# Side-chain replacements in a minibinder against a phage antirepressor protein

The target was a phage antirepressor protein, possibly a single domain of it.

Target sequence: METKIALFKGRRIRKALHNKEWWFVIADIVEVLTDSVQVGGYIKDMRRRDPELNKGWGQIATPLSIQTEGGVQQLNCANTERITI

Starting minibinder sequence: QEEFLEKLISALNEAKNMSVSDIDDILDKLLPEYRRIRRRFRERYRGDEDDEEYERYERLLQRLDIVLALIIILRLQKEEEEEEKQ

All structures and binding effects here were computed rather than measured, and they may be mistaken.

## 1. L74M

The starting design served as the first reference, the best design so far against which a variant was judged. In helix 3 of the binder, L74M replaced a leucine that rested against target Thr80.

Per the model, L74M probably left recognition of the target intact. Methionine met the same threonine, so a more flexible side chain of similar size apparently added nothing. The reference kept Leu74.

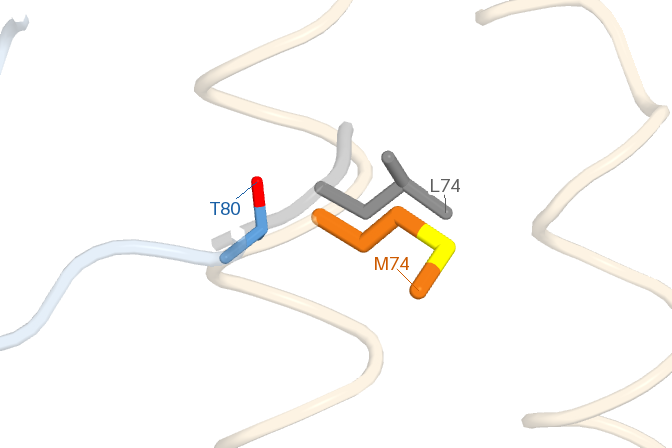
L74M beside target Thr80, with the old side chain in gray, the new one in orange and the target's residues in blue. In every panel, a dashed line is a polar contact in that particular model; the discussion ignores those that don't recur across predictions.

## 2. D65L

Binder Asp65, also in helix 3, formed a hydrogen bond with target Tyr42. D65L substituted a nonpolar side chain of similar size.

Our model estimated that D65L boosted binding. Leucine gave up the hydrogen bond but nestled against target Val30, Leu33, Tyr42 and Met46, while some neighboring contacts shifted. Burying a carboxylate means stripping away its water, so this largely hydrophobic patch probably suited leucine better. The variant became the reference.

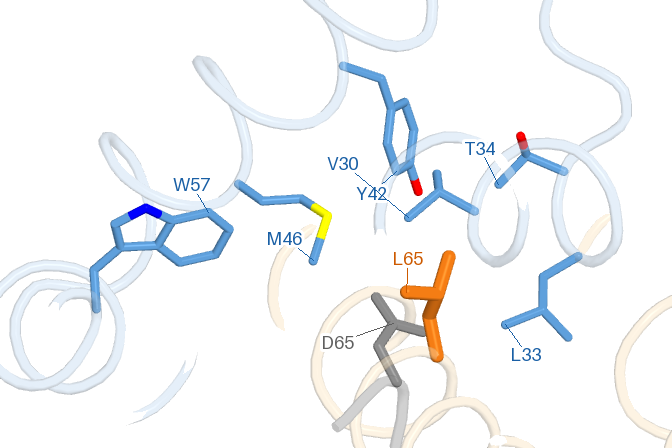
D65L among target Val30, Leu33, Thr34, Tyr42, Met46 and Trp57.

## 3. A69V and E80Q

This variant combined A69V and E80Q in helix 3. Binder Ala69 only grazed target Ile29 and Leu33. Binder Glu80 lay against target Lys15 and Trp22, making a salt bridge with the lysine and a hydrogen bond with the tryptophan.

The predicted affinity class for the pair was improved. Val69 settled against Ile29, while Gln80 hydrogen-bonded to Lys15 and still leaned on Trp22. Farther away, binder Arg63 gained a salt bridge with target Asp50. Valine may have filled space that alanine left empty, but neither replacement was tested alone, so the credit could not be assigned. Both were carried forward.

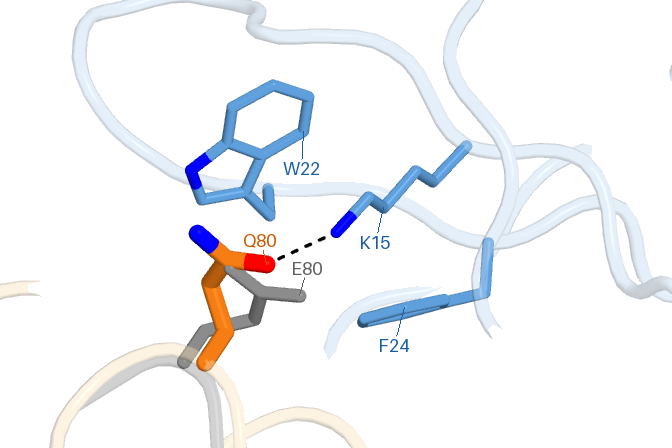
E80Q with target Lys15, Trp22 and Phe24.

## 4. Q62N

Q62N shortened a helix 3 side chain by one methylene group. In the reference, binder Gln62 touched target Tyr42 and Met46 and hydrogen-bonded to target Arg49.

Per the model, recognition of the target probably survived Q62N unchanged. Asparagine retained only the Met46 contact, and binder Arg38 picked up a hydrogen bond to the backbone of target Thr34. Either the lost contacts were worth little or the changes offset each other. Gln62 stayed.

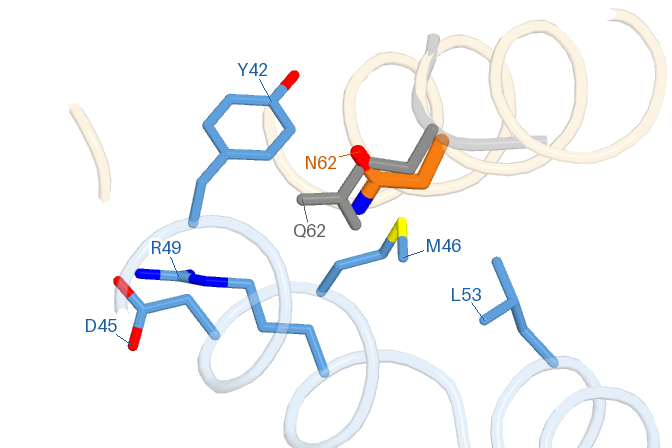
Q62N near target Tyr42, Asp45, Met46, Arg49 and Leu53.

## 5. E58F and R63K

E58F and R63K altered two charged residues in helix 3. Binder Glu58 hydrogen-bonded to target Tyr42 and lay against Arg49, close to the like charge of target Asp45. Binder Arg63 formed a salt bridge with target Asp50.

Our model estimated that the two replacements together diminished binding. Phe58 rested on target Met46, and Lys63 merely brushed target Leu53. Binder Arg59 now paired with Asp50, but binder Leu65 shifted from target Thr34 and Tyr42 toward Trp57. The loss of the Arg63 bridge or the disturbance of Leu65 might have been responsible. Neither replacement was kept.

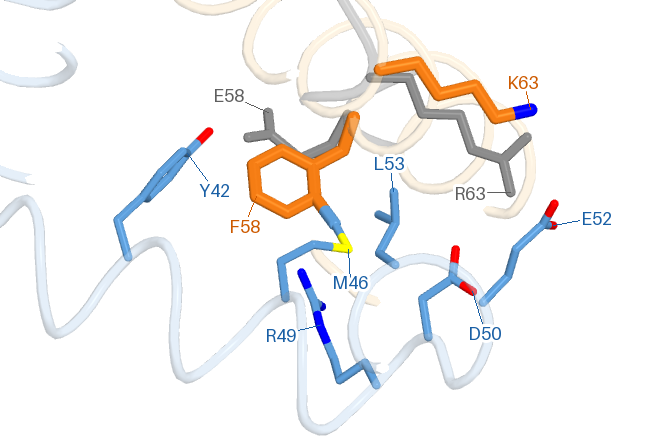
E58F and R63K facing target Tyr42, Met46, Arg49, Asp50, Glu52 and Leu53.

## 6. I73F

Binder Ile73, in helix 3, sat against target Ile29, Ala78 and Thr80. I73F put a larger, aromatic side chain there.

In the prediction, the affinity class for I73F was compromised. Phenylalanine kept those partners and also reached target Phe24, Asn79 and Ile83, while binder Gln77 lost touch with Phe24. The rigid ring may have crowded a site that isoleucine already filled well, a reminder that touching more residues need not mean fitting better. Ile73 was retained.

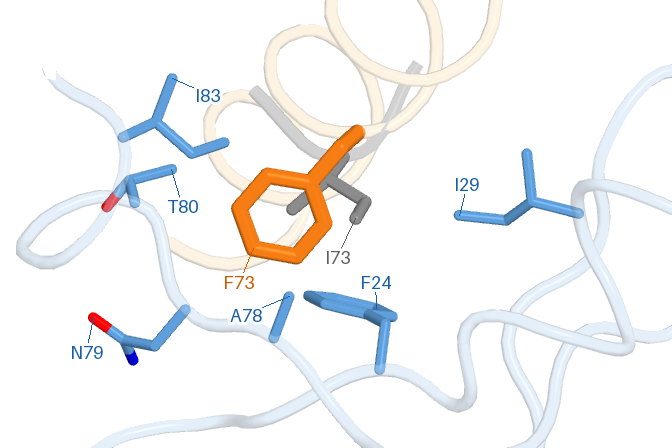
I73F surrounded by target Phe24, Ile29, Ala78, Asn79, Thr80 and Ile83.

## 7. L27I and L65E

This variant paired L27I in helix 2 with L65E in helix 3. Binder Leu27 leaned on target Phe8, and binder Leu65 contacted target Val30, Leu33, Thr34 and Tyr42.

Per the model, the combination probably impaired recognition of the target. Ile27 still met Phe8, although binder Leu31 no longer did. Glu65 touched and hydrogen-bonded to Tyr42 but left the rest of the patch. Given the earlier result with aspartate, returning a carboxylate to position 65 was the likelier cause, though L27I could have contributed. The reference kept both leucines.

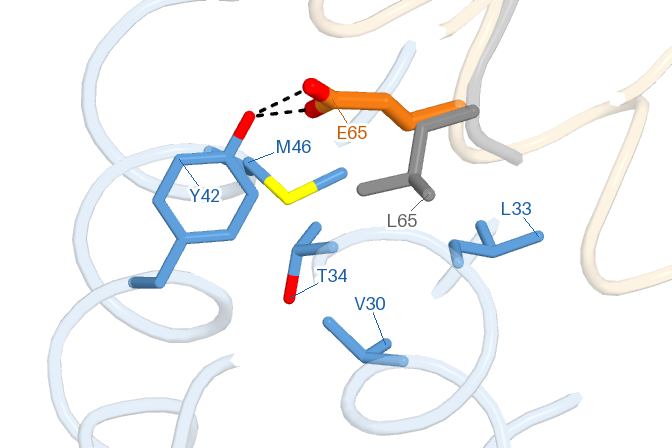
L65E against target Val30, Leu33, Thr34, Tyr42 and Met46.

## 8. L74F

L74F revisited binder Leu74, which made only glancing contact with target Thr80 in the current reference.

Our model estimated that L74F did not change binding. The ring lay against target Thr80 and Ile83, yet the extra contact brought no evident benefit. Together with the methionine variant, this suggested a position tolerant of different hydrophobic shapes. Leu74 remained.

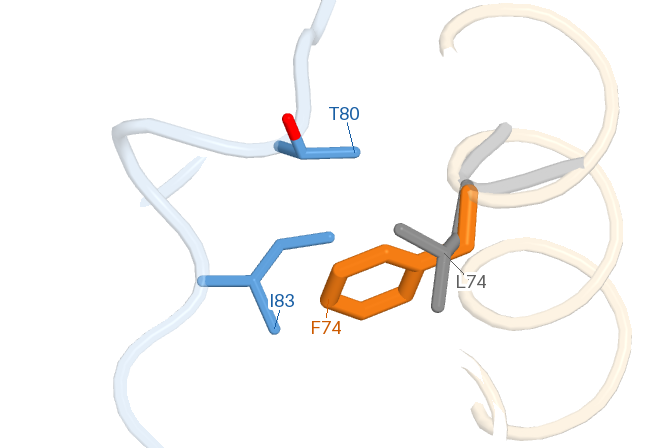
L74F next to target Thr80 and Ile83.

## 9. Q77S

Binder Gln77, in helix 3, touched target Phe24 and Asn79 and hydrogen-bonded to both the backbone and side chain of target Thr80. Q77S shortened it considerably.

The computed affinity class for Q77S was unaltered. Serine still touched Thr80 but lost the hydrogen bonds, while binder Ile73 gained contact with target Ile83. Hydrogen bonds that water can readily replace often contribute little, which may have applied here. The replacement was not adopted.

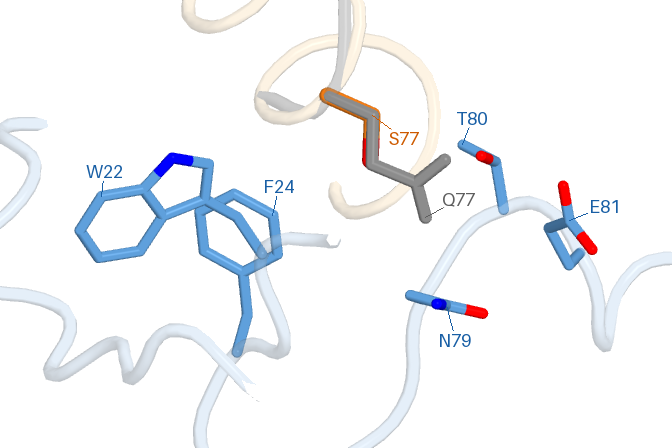
Q77S with target Trp22, Phe24, Asn79, Thr80 and Glu81.

## 10. L12F

L12F enlarged a side chain in helix 1. In the reference, binder Leu12 had no consistent contact with the target.

Per the model, L12F probably enhanced recognition of the target. Phenylalanine reached target Thr80 and Ile85. Binder Ile9 and Val67 also came to rest on Ile85, and binder Leu70 met target Ile60. The ring appeared to bridge a gap and help gather a hydrophobic cluster around the C-terminal end of the target sequence. This variant became the reference.

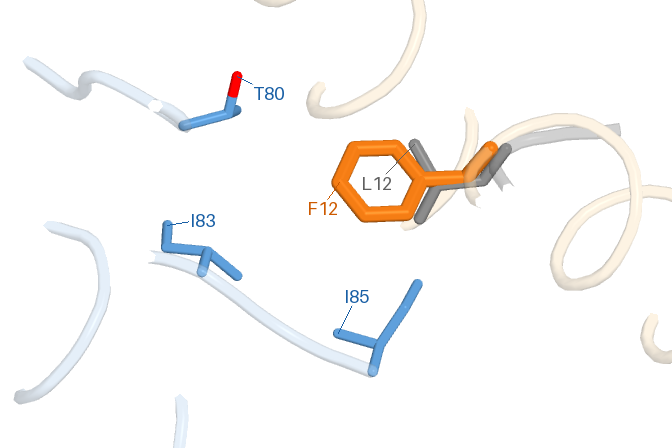
L12F with target Thr80, Ile83 and Ile85.

## 11. I66M

Binder Ile66, in helix 3, faced a hydrophobic surface made of target Met46, Leu53 and Trp57. I66M exchanged its branched side chain for a linear one.

Our model estimated that binding was unchanged by I66M. Methionine kept the same partners, although binder Leu70 lost contact with target Ile60. The surface seemed to accept either nonpolar shape, and the reference kept Ile66.

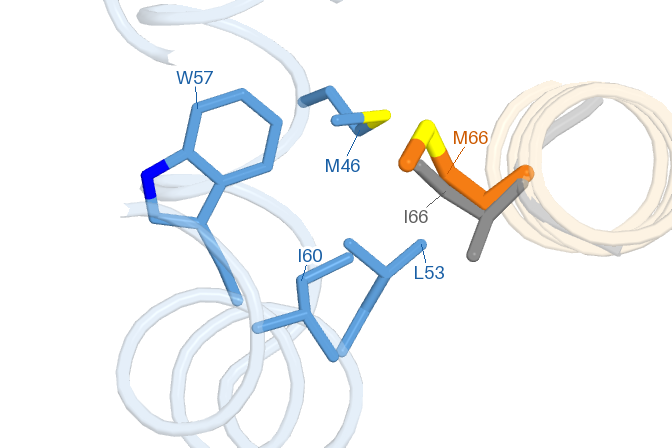
I66M facing target Met46, Leu53, Trp57 and Ile60.

## 12. I9R

I9R introduced a positive charge into helix 1, where binder Ile9 rested on target Ile85.

The predicted affinity class for I9R was unaltered. Arginine scarcely reached Ile85, suggesting that position 9 lay at the fringe of the hydrophobic cluster and added little to it. Ile9 stayed in place.

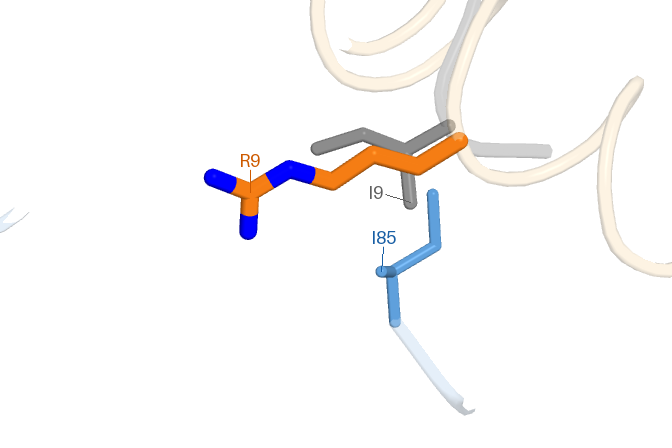
I9R beside target Ile85.

## 13. L31E and R75F

L31E in helix 2 was combined with R75F in helix 3. Binder Leu31 touched target Phe8 and Lys9, and binder Arg75 also lay against Phe8.

Per the model, this pair probably left recognition of the target intact. Glu31 shifted to target Leu33, while Phe75 maintained the contact with Phe8. Binder Arg35 gained a salt bridge with target Asp35, and binder Ile66 lost touch with target Trp57. Both positions may have been permissive, or a gain may have masked a loss. Neither replacement was carried forward.

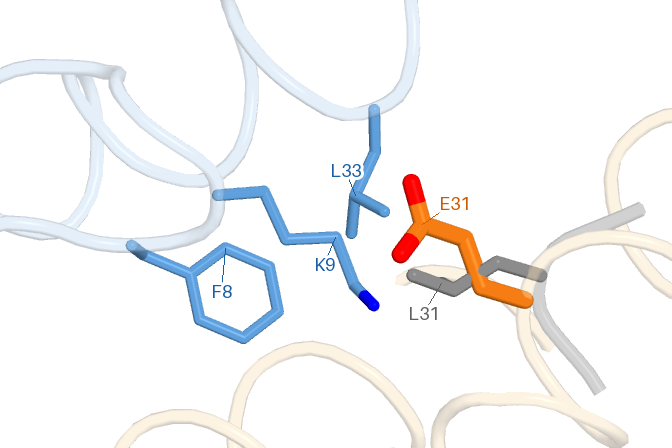
L31E near target Phe8, Lys9 and Leu33.

## 14. R59I

Binder Arg59, in helix 3, lay along target Arg49 and Asp50. R59I removed its charge.

Our model estimated that R59I made no difference to binding. Isoleucine touched the same residues, though the hydrogen bonds from binder Glu58 to target Tyr42 and from binder Gln62 to target Arg49 disappeared. Arg59 had formed no salt bridge in the reference, which may explain why its charge was dispensable. The reference was unchanged.

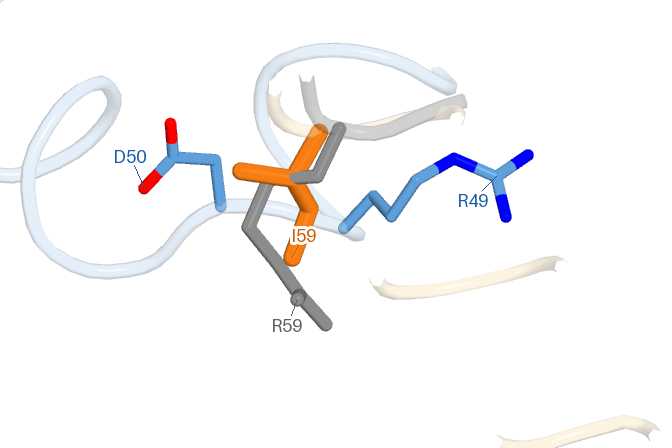
R59I alongside target Arg49 and Asp50.

## 15. N13R and Q77E

This variant carried N13R in helix 1 and Q77E in helix 3. Binder Asn13 only skimmed target Ile85. Binder Gln77 touched target Phe24, Asn79 and Thr80, with hydrogen bonds to the threonine's backbone and side chain.

The modelled affinity class for the pair was unaltered. Arg13 hydrogen-bonded to the backbone of Ile85, and Glu77 reproduced the glutamine's contacts. The added bond may have been too exposed to matter, or offset by the other replacement. Neither was kept.

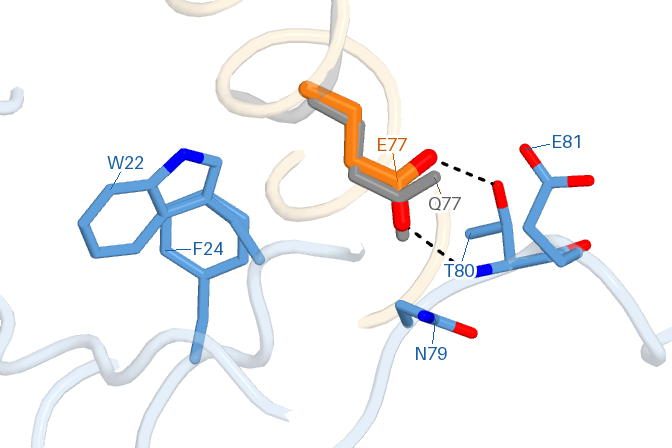
Q77E, from the double variant, with target Trp22, Phe24, Asn79, Thr80 and Glu81.

## 16. Q77E

Q77E was then tested alone, again replacing the binder glutamine that touched target Phe24 and Asn79 and hydrogen-bonded to Thr80.

Per the model, Q77E probably preserved recognition of the target. Glutamate, nearly identical to glutamine in shape, again made the same contacts. Position 77 thus seemed tolerant of both shortening and negative charge, and by inference N13R had done little in the previous variant. Gln77 remained.

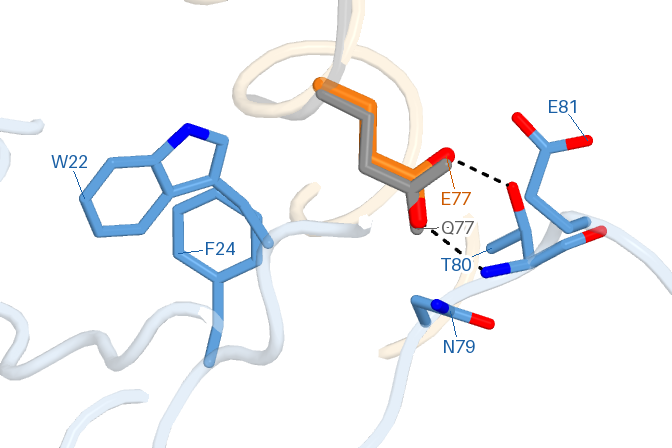
Q77E alone, with target Trp22, Phe24, Asn79, Thr80 and Glu81.

## 17. E58L

E58L placed a nonpolar side chain where binder Glu58 hydrogen-bonded to target Tyr42, touched Arg49 and approached the negative charge of Asp45.

Our model estimated that E58L did not change binding. Leucine kept only the Arg49 contact, and binder Gln62 lost its hydrogen bond to that arginine. Relief from charge repulsion may have balanced the lost bonds, or none of these interactions mattered much. The reference kept Glu58.

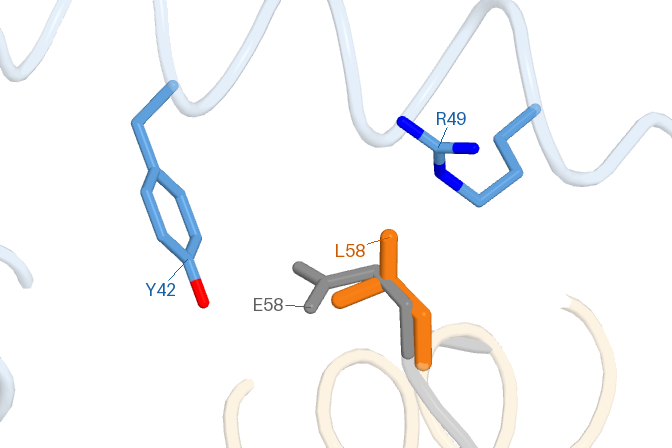
E58L near target Tyr42 and Arg49.

## 18. D28N and E58Y

D28N in helix 2 and E58Y in helix 3 each removed a negative charge. Binder Asp28 formed a salt bridge with target Lys9, while binder Glu58 sat among target Tyr42, Asp45 and Arg49 as before.

The predicted affinity class for these replacements was unaltered. Asn28 held Lys9 through a hydrogen bond. Tyr58 lay against target Met46 and Arg49 and hydrogen-bonded to the Met46 backbone, and nearby polar contacts changed partners. An aromatic ring at position 58 was therefore not necessarily harmful, which hinted, without proof, that R63K had contributed to the predicted loss in variant 5. Neither replacement was adopted.

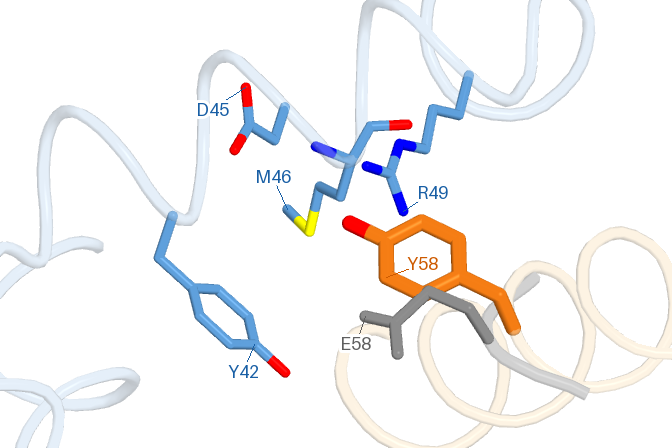
E58Y with target Tyr42, Asp45, Met46 and Arg49.

## 19. E49T

E49T changed a loop residue of the binder, Glu49, which had no lasting contact with the target.

Per the model, E49T probably left recognition of the target as it was. Threonine also stayed clear of the interface, the likely reason that nothing changed. The reference kept Glu49.

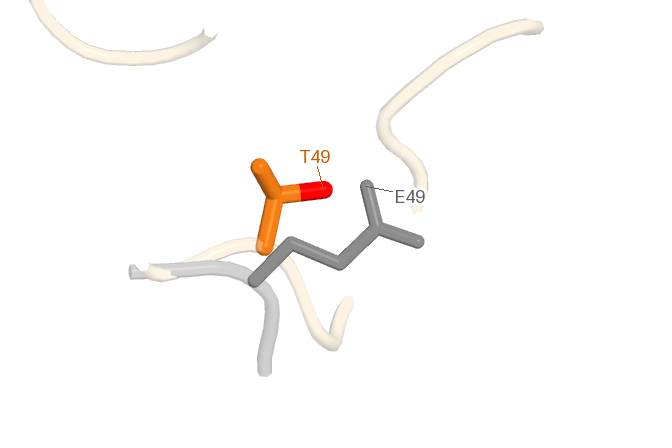
E49T, with no target residue close enough to be drawn.

## The final design

The best design was the variant from step 10, carrying L12F, D65L, A69V and E80Q. It was predicted to bind far better than the starting design, and its interface was modelled with confidence.

Final minibinder sequence: QEEFLEKLISAFNEAKNMSVSDIDDILDKLLPEYRRIRRRFRERYRGDEDDEEYERYERLLQRLLIVLVLIIILRLQKEQEEEEKQ

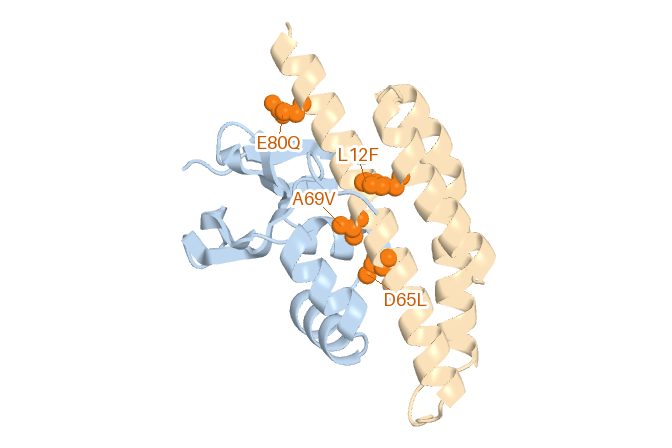
The whole final complex, with the target in pale blue, the binder in pale orange and the side chains that differ from the start as orange spheres.

## What this target wants from a binder

The predictions favored a hydrophobic face on binder helix 3, with side chains sized to their sites. That meant leucine at position 65 against target Val30, Leu33 and Tyr42, isoleucine or methionine at 66 against target Met46, Leu53 and Trp57, and isoleucine at 73 near target Ile29 and Ala78. Binder Leu70, Ile72 and Leu76 extended this face but were never varied. In helix 1, the model preferred phenylalanine at 12, reaching target Thr80 and Ile85. Binder Val69 against target Ile29 and Gln80 against target Lys15 and Trp22 were favored as a pair.

The model disfavored a carboxylate at binder position 65, phenylalanine at 73, and the combination of E58F with R63K, so keeping binder Arg63 opposite target Asp50 looked prudent. Individual replacements at binder positions 9, 58, 59, 62, 74 and 77 made little predicted difference. Overall, the predictions rewarded well-fitted cover of the target's hydrophobic patches more clearly than extra polar bonds around them.